# Shaping an antibody against a plasmid stabilization protein

The starting design is an antibody Fv set against a bacterial plasmid stabilization system protein.

Target sequence: MKLLVDPEALVEARNAAFYEDSQPGLGKAFLASVEVATEEIVRHPLMWRRIKGRFRRYLIPRFPYGLIYAIHENTIYVAAVMHLKRKPGYWIARTRRSLS

Starting design: VH: EVQLQQSGPELVQPGASVKISCKTSGYDFTYYKIHWVKQSHGKSLEWIGGIGSYLNLPSYKQSFKDKATLTVDKSSSTAYMELNSLTSEDSAVYYCATPAFLYWGQGTLVTVSA VL: DILLTQSPAILSVSPGERVSFSCRASQSVGNRLHWFQQRINGSPRLLIEYASKLVSGIPSRFSGSGSGTDFTLTINSVESEDIADYYCQQRYSAPYTFGSGTKLEIK

Predicted complex (target, then binder):
Amino acid sequence: MKLLVDPEALVEARNAAFYEDSQPGLGKAFLASVEVATEEIVRHPLMWRRIKGRFRRYLIPRFPYGLIYAIHENTIYVAAVMHLKRKPGYWIARTRRSLS
Amino acid sequence: EVQLQQSGPELVQPGASVKISCKTSGYDFTYYKIHWVKQSHGKSLEWIGGIGSYLNLPSYKQSFKDKATLTVDKSSSTAYMELNSLTSEDSAVYYCATPAFLYWGQGTLVTVSA
Amino acid sequence: DILLTQSPAILSVSPGERVSFSCRASQSVGNRLHWFQQRINGSPRLLIEYASKLVSGIPSRFSGSGSGTDFTLTINSVESEDIADYYCQQRYSAPYTFGSGTKLEIK
Repeated sequence: MKLLVDPEALVEARNAAFYEDSQPGLGKAFLASVEVATEEIVRHPLMWRRIKGRFRRYLIPRFPYGLIYAIHENTIYVAAVMHLKRKPGYWIARTRRSLS
Repeated sequence: EVQLQQSGPELVQPGASVKISCKTSGYDFTYYKIHWVKQSHGKSLEWIGGIGSYLNLPSYKQSFKDKATLTVDKSSSTAYMELNSLTSEDSAVYYCATPAFLYWGQGTLVTVSA
Repeated sequence: DILLTQSPAILSVSPGERVSFSCRASQSVGNRLHWFQQRINGSPRLLIEYASKLVSGIPSRFSGSGSGTDFTLTINSVESEDIADYYCQQRYSAPYTFGSGTKLEIK
């Protein structure tokens, strides 16, 4: 399985890490958790529940964020690093750009 | 078949540095993440940190942030861990491991002579 | 950091016996607890993921149970090749931590 992370998902991860860094070290802990999430999604891509259409959500432990991803052929596409208070679906336009 | 081949044993003097290599084969390098783990003689396993090719951000356990430097050479599918300012407390076997700790290298013994 | 306490430190059993390894976490880790085997002079080997999910290629005599803070690894009928150290690991939050280990001996 190949992993493809949308550039806007990377921006979301970095922005979330900056916000979480209001306590020293929490931003680095968040980014480490995002990396673990990608490992677990690649290891077990079907284990995490669907939230909208073909998209699945991995809930990041201890942080109010989820990785939004889909499986297309032999590729896992991470569309978003989404705060859980946001409305699902805003990443769908990204899918058209990244999977084309 | 996935294999992680680590560099050989190191005998070094206190204050020196050592750089351990971990070469991967049979693994899709476009998604390349390596964890590093320390095991002192007769003791448990201790996670040092990890580095991935996609976010390019090394993460470290706090106690290792000034001791270890993790890097990756994507062109050779090789991860590196450099240990600096070595003391006898750094004498251990060091392992690299793939995501989910599913595949492990054979270990590299580092001995810091007194 | 999440402390994992394994007990007992040493288990000594006869071939064919059922054996259980205990791991207790200092705080809830949900199901993010994993089990490893390490034979003498060997590298760690992943046995169980997510408390109870048997890894492909691992003998079915191994099983895992538990959630939250209390976890158990079980070998239904111990074989001589099972002589090893056994470690639990949490990946609930960084830094990832391992338990102190339990040594399995065969009488």

Numbering runs sequentially along each chain rather than following an antibody scheme. All complexes here are modeled, and every binding outcome is a prediction drawn from them.

The heavy-chain loops lie along the target helix carrying L31, E35, E39 and R43, and reach the strand at L3 to V5. The light-chain loops cover target E40, H44, M47, W48, P61 and R62. Each design is made from the template, the best design so far, and compared with it.

## 1. What does heavy-chain L102M do?

L102, in CDR-H3, packs against target R43. With methionine, the design is less likely to bind, by the model, and the template stays. No reliable pose emerges, so contacts cannot explain the loss, though a more flexible side chain may support the loop less well.

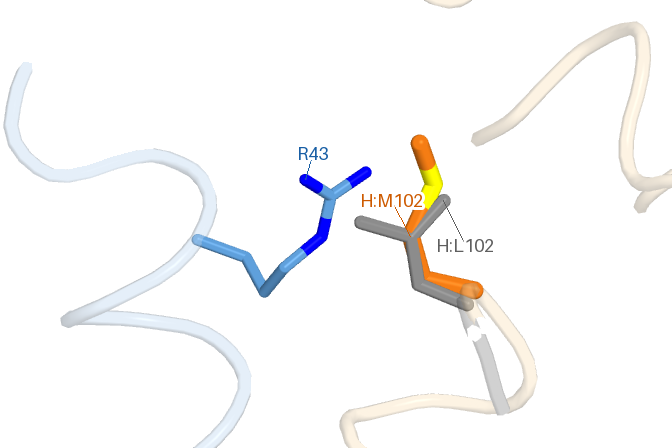
Heavy-chain L102M beside target R43, with the old side chain gray, the new one orange and target residues blue. The close-ups each come from a single predicted structure, whose polar contacts are dashed; the text goes by what most predictions agree on, which may be fewer bonds.

## 2. What follows from heavy-chain D28L and Y54V with light-chain R32L?

Heavy-chain D28 grazes target M1, while Y54 packs on target L4 and V5 and hydrogen-bonds to the V5 backbone. Light-chain R32 forms a salt bridge with target E40, hydrogen-bonds to Y58 and rests on W48.

The design comes out behind in the prediction and is dropped. Its pose is uncertain. Valine and leucine cannot make those polar side-chain bonds, a plausible cost, but no replacement can be singled out.

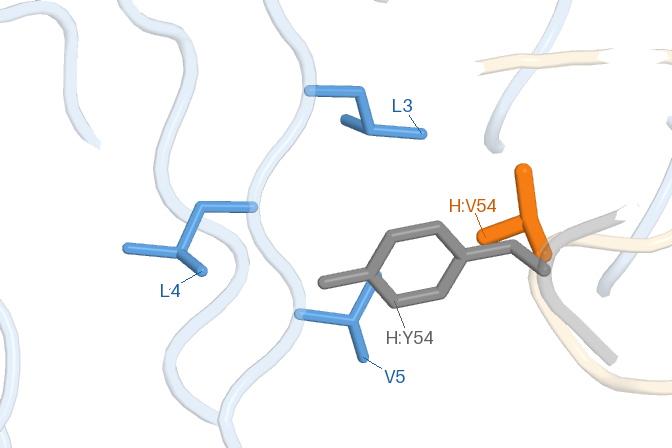
Heavy-chain Y54V with target L3, L4 and V5.

## 3. How do heavy-chain A100L and light-chain A94P fare?

Heavy-chain A100 touches target R43 and hydrogen-bonds through its backbone to E39. Light-chain A94 only brushes target A32 and R62.

By the model, this design is more likely to bind, and it becomes the template. Heavy-chain L100 packs on target E39, E40 and R43, although the hydrogen bonds from heavy-chain positions 100 and 35 to E39 disappear. Light-chain P94 remains marginal. Leucine may help by covering the carbon stems of these charged residues, but it is not tested alone.

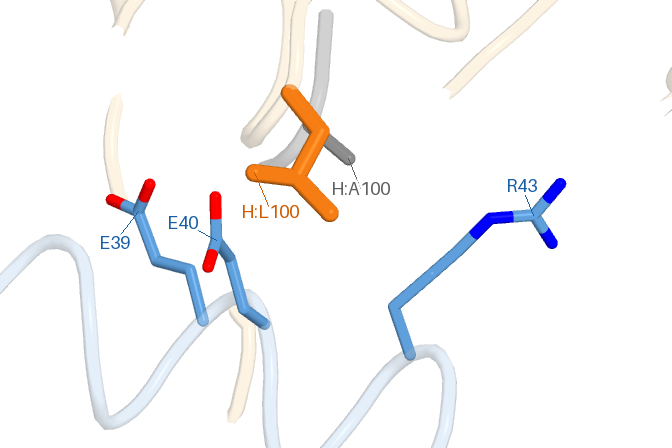
Heavy-chain A100L with target E39, E40 and R43.

## 4. What about heavy-chain L102I with light-chain Y50W?

Heavy-chain L102 rests on target R43. Light-chain Y50, in CDR-L2, hydrogen-bonds to target E40 and packs on E40, H44, M47 and W48.

The pair falls behind in the prediction and is not kept. Both new residues retain the old contacts, which leaves the loss unexplained. Either altered shape could fit less comfortably.

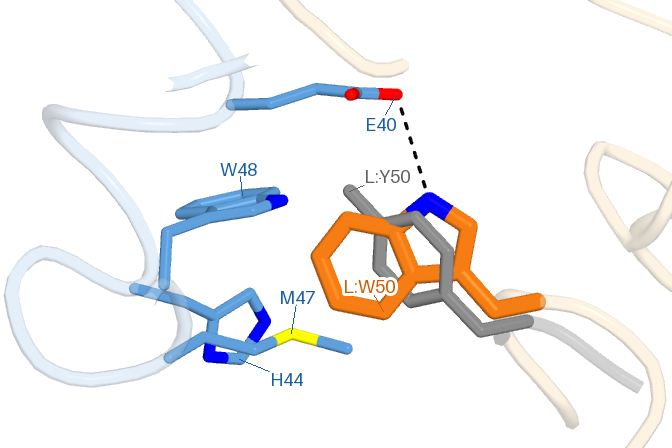
Light-chain Y50W with target E40, H44, M47 and W48.

## 5. What happens with heavy-chain L102D?

This replacement puts an acid where leucine meets target R43. The model makes the design far less likely to bind, so leucine stays. No dependable pose shows whether a salt bridge could form. Taken with the methionine and isoleucine designs, this suggests that the position needs both leucine's shape and its hydrophobicity.

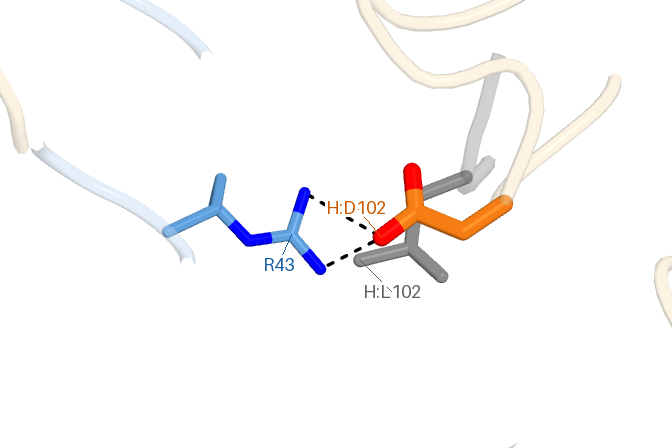
Heavy-chain L102D beside target R43.

## 6. Does heavy-chain K33R make a difference?

In the template, this CDR-H1 lysine forms a salt bridge with target E35 and packs on E39. Arginine comes out ahead in the prediction and is carried forward.

It keeps both contacts, while light-chain R32 gains packing on target P61 and heavy-chain Y54 loses its packing on V5. The contacts offer no clear cause, but arginine's broad, charged tip may suit the neighboring glutamates better.

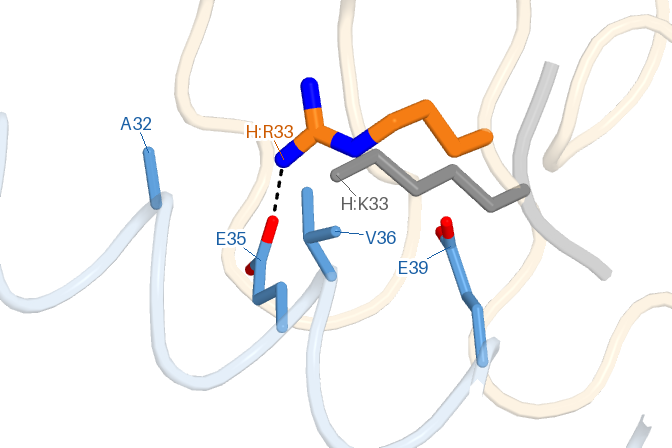
Heavy-chain K33R with target A32, E35, V36 and E39.

## 7. What comes of heavy-chain Y54L with light-chain S93D?

Heavy-chain Y54 now only skims target L10 and E35. Light-chain S93 packs on target R62 and hydrogen-bonds to it.

This design is less likely to bind, by the model, and is set aside. Heavy-chain L54 packs on target E35, light-chain D93 forms a salt bridge with R62, and heavy-chain R33 gains a backbone hydrogen bond to E39. However, packing is lost between heavy-chain L100 and target E39, and between light-chain Y92 and target R62, which may outweigh the gains.

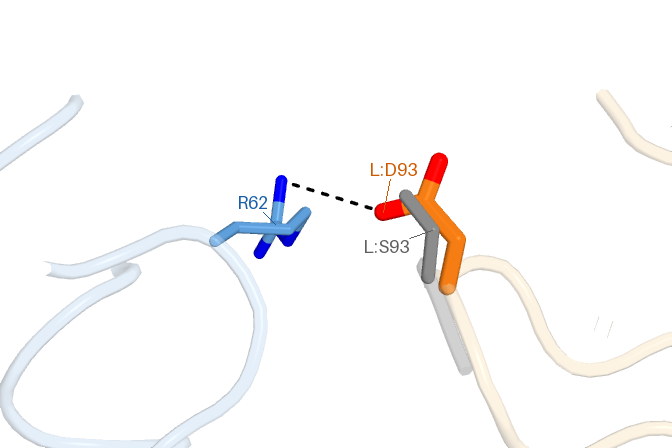
Light-chain S93D beside target R62.

## 8. Where do heavy-chain L57V, P58T and P99Q lead?

In CDR-H2, L57 packs on target L31 and P58 has no lasting contact. P99, in CDR-H3, rests on target E39.

The prediction puts this design ahead, and all three replacements enter the template. Heavy-chain V57 packs on target K28, L31, A32 and E35, while T58 stays clear and Q99 scarcely reaches E39. Heavy-chain Y32 gains packing on target E39, and R33 gains packing on E35 and a backbone hydrogen bond to E39. A smaller side chain and the removal of rigid prolines may let the loops settle closer, though their shares cannot be separated.

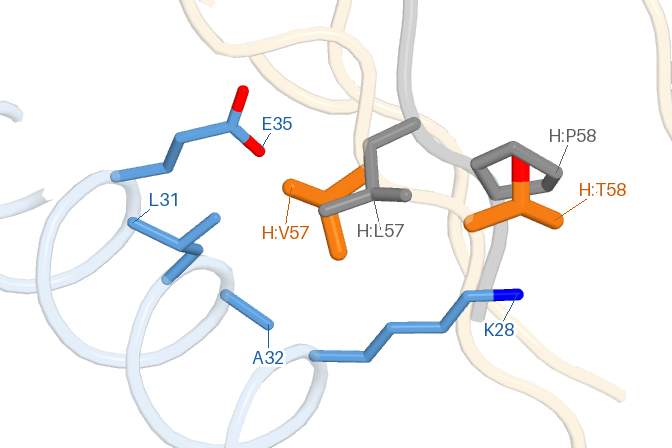
Heavy-chain L57V and P58T with target K28, L31, A32 and E35.

## 9. What is the effect of light-chain R91G?

R91, in CDR-L3, has no regular contact with the target. Glycine leaves the design behind in the prediction, and arginine is retained.

Glycine makes no steady contact either, and light-chain E49 and S93 even gain packing on target H44 and R62, respectively. The cause is probably indirect, perhaps a looser loop.

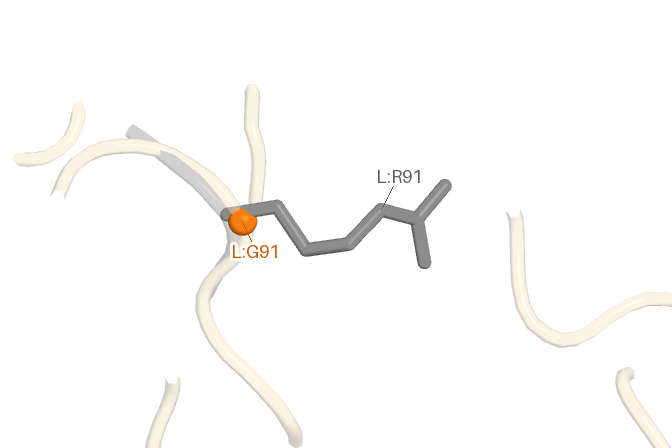
Light-chain R91G, with no target residue near enough to draw.

## 10. What does light-chain S93D do alone?

S93 now just brushes target R62. The design comes out about level in the prediction, leaving the template unchanged.

Aspartate packs on target R62 and forms a salt bridge, whose benefit may be offset by the cost of shedding water. This hints that heavy-chain Y54L was the burden in design 7, although that template differed.

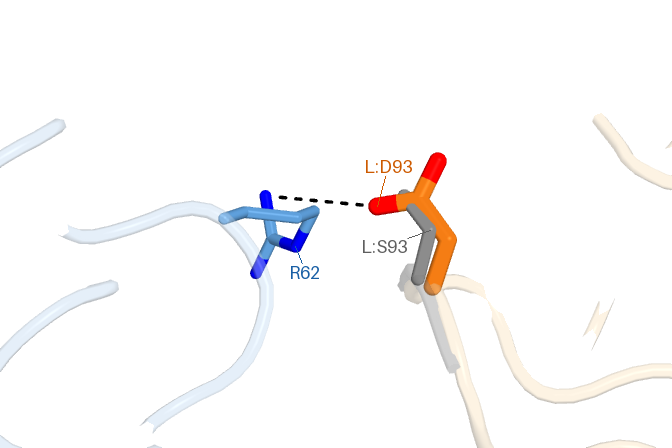
Light-chain S93D with target R62.

## 11. How does light-chain P94T compare?

P94 makes glancing contact with target R62. By the model, threonine is about as likely to bind, and proline stays. Threonine is equally peripheral, though light-chain S93 gains packing on target R62. The interface seems to ask little of this side chain.

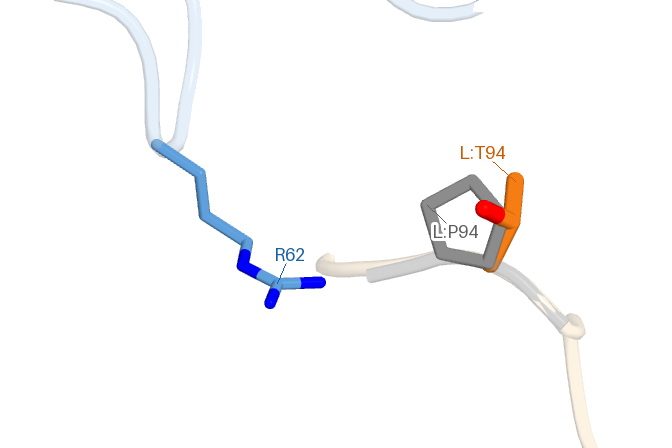
Light-chain P94T beside target R62.

## 12. What happens with heavy-chain L55Y?

L55 packs on target L31, V34 and E35, with a backbone hydrogen bond to E35. The design comes out far behind in the prediction and is discarded.

Tyrosine keeps those contacts and also reaches target L10 and R14. The added contacts do not explain the fall, but the larger ring may crowd the space or bury its hydroxyl unfavorably.

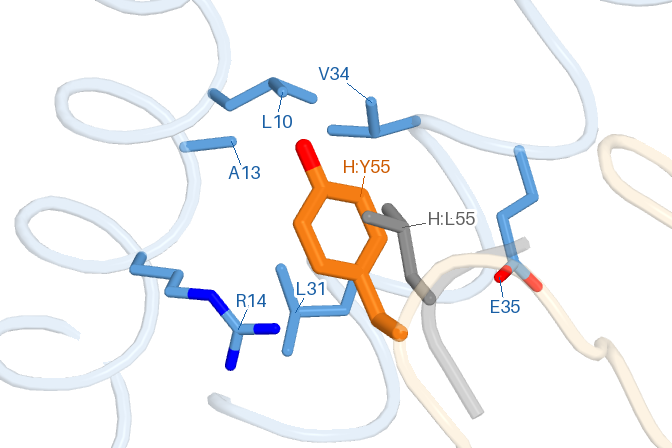
Heavy-chain L55Y with target L10, A13, R14, L31, V34 and E35.

## 13. What do heavy-chain Y32K and light-chain Y96L bring?

Heavy-chain Y32 packs on target E39, and light-chain Y96 grazes target V36. The model finds the design less likely to bind, so both tyrosines remain.

Lysine hardly touches target E39 despite its opposite charge, and leucine loses steady contact, though light-chain Y50 gains packing on target W48. Either ring may provide support that its replacement lacks.

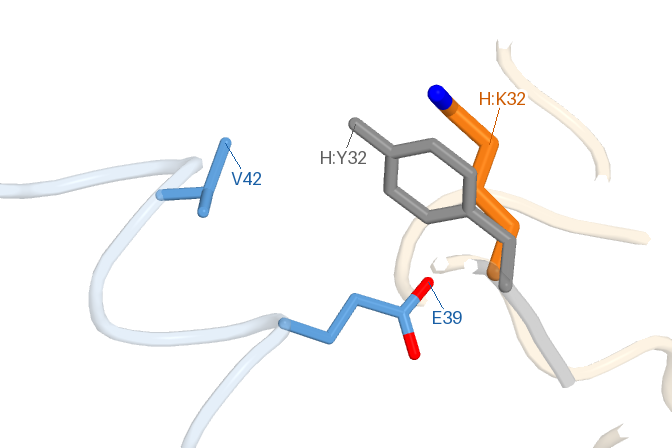
Heavy-chain Y32K with target E39 and V42.

## 14. What about heavy-chain G52A with light-chain Y50R and Y96F?

Heavy-chain G52 and light-chain Y96 lightly touch target E35 and V36, respectively. Light-chain Y50 hydrogen-bonds to target E40 and packs on E40, H44 and M47.

This design is much less likely to bind, by the model, and is not kept. With no trustworthy pose, the cause is open. Arginine may replace the ring's packing poorly, or alanine may crowd CDR-H2.

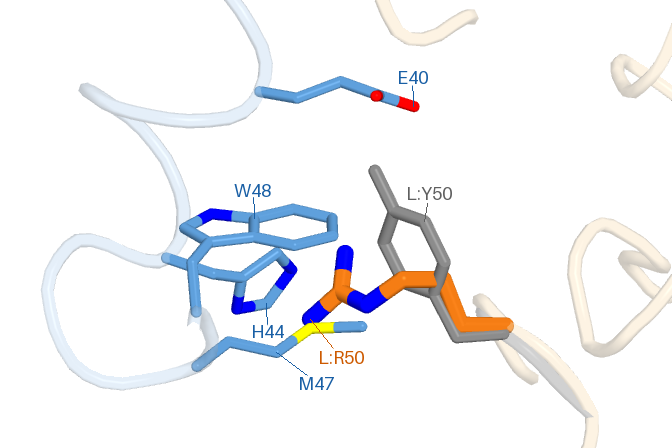
Light-chain Y50R laid onto the template's pose, with target E40, H44, M47 and W48.

## 15. How do heavy-chain L100I and light-chain Y50L fare?

Heavy-chain L100 covers target E39, E40 and R43, while light-chain Y50 engages target E40, H44 and M47. The prediction places the design far behind, and the template stands.

Both new residues lose target E40, and light-chain L50 keeps only M47. Heavy-chain Q99 gains hydrogen bonds to target E39 and the E35 backbone, but R33 loses its bond to E39 and V57 slips off A32. Uncovering target E40 is a likely cost.

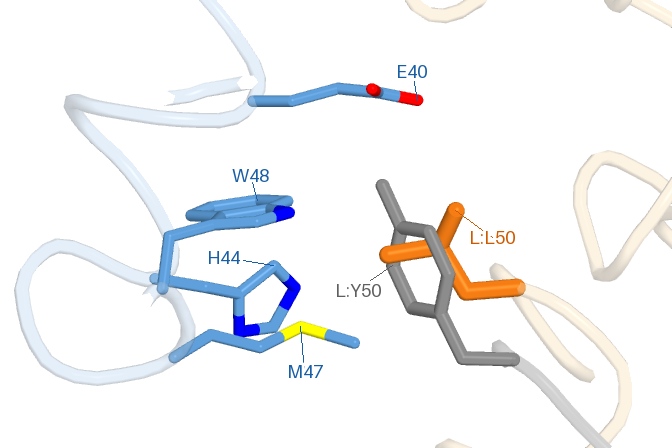
Light-chain Y50L with target E40, H44, M47 and W48.

## Which design is best overall?

Design 8 finishes far ahead of the start in the prediction, with a confidently modeled interface. It carries heavy-chain K33R, L57V, P58T, P99Q and A100L, plus light-chain A94P.

Final design: VH: EVQLQQSGPELVQPGASVKISCKTSGYDFTYYRIHWVKQSHGKSLEWIGGIGSYLNVTSYKQSFKDKATLTVDKSSSTAYMELNSLTSEDSAVYYCATQLFLYWGQGTLVTVSA VL: DILLTQSPAILSVSPGERVSFSCRASQSVGNRLHWFQQRINGSPRLLIEYASKLVSGIPSRFSGSGSGTDFTLTINSVESEDIADYYCQQRYSPPYTFGSGTKLEIK

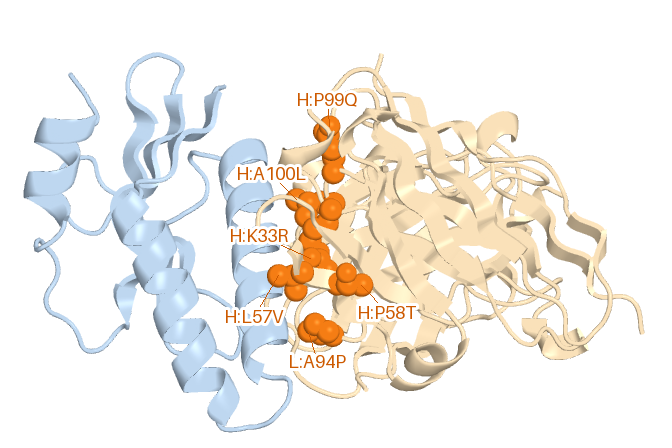
The final complex, with the target pale blue, the binder pale orange and side chains that differ from the start as orange spheres.

## What does this target want from a binder?

The predictions favor close packing along the helix from target L31 to R43, with polar partners for its charges. The favored heavy-chain residues are arginine at 33 for target E35 and E39, compact hydrophobic L55 and V57 near target L31, and L100 across target E39, E40 and R43. Heavy-chain Y31, Y32 and Y54 add aromatic packing.

The favored light-chain arrangement surrounds target E40 with positively charged R32 and the ring and hydroxyl of Y50. Light-chain E49 pairs with target R43, K53 lies on H44 and M47, and Y92 covers P61 and R62. Every design replacing light-chain Y50 falls behind, though always alongside other replacements.

The predictions argue against tyrosine at heavy-chain 55, glycine at light-chain 91, and moving away from leucine at heavy-chain 102, especially to aspartate. Extra contacts, even a salt bridge to target R62, do not by themselves improve predicted binding.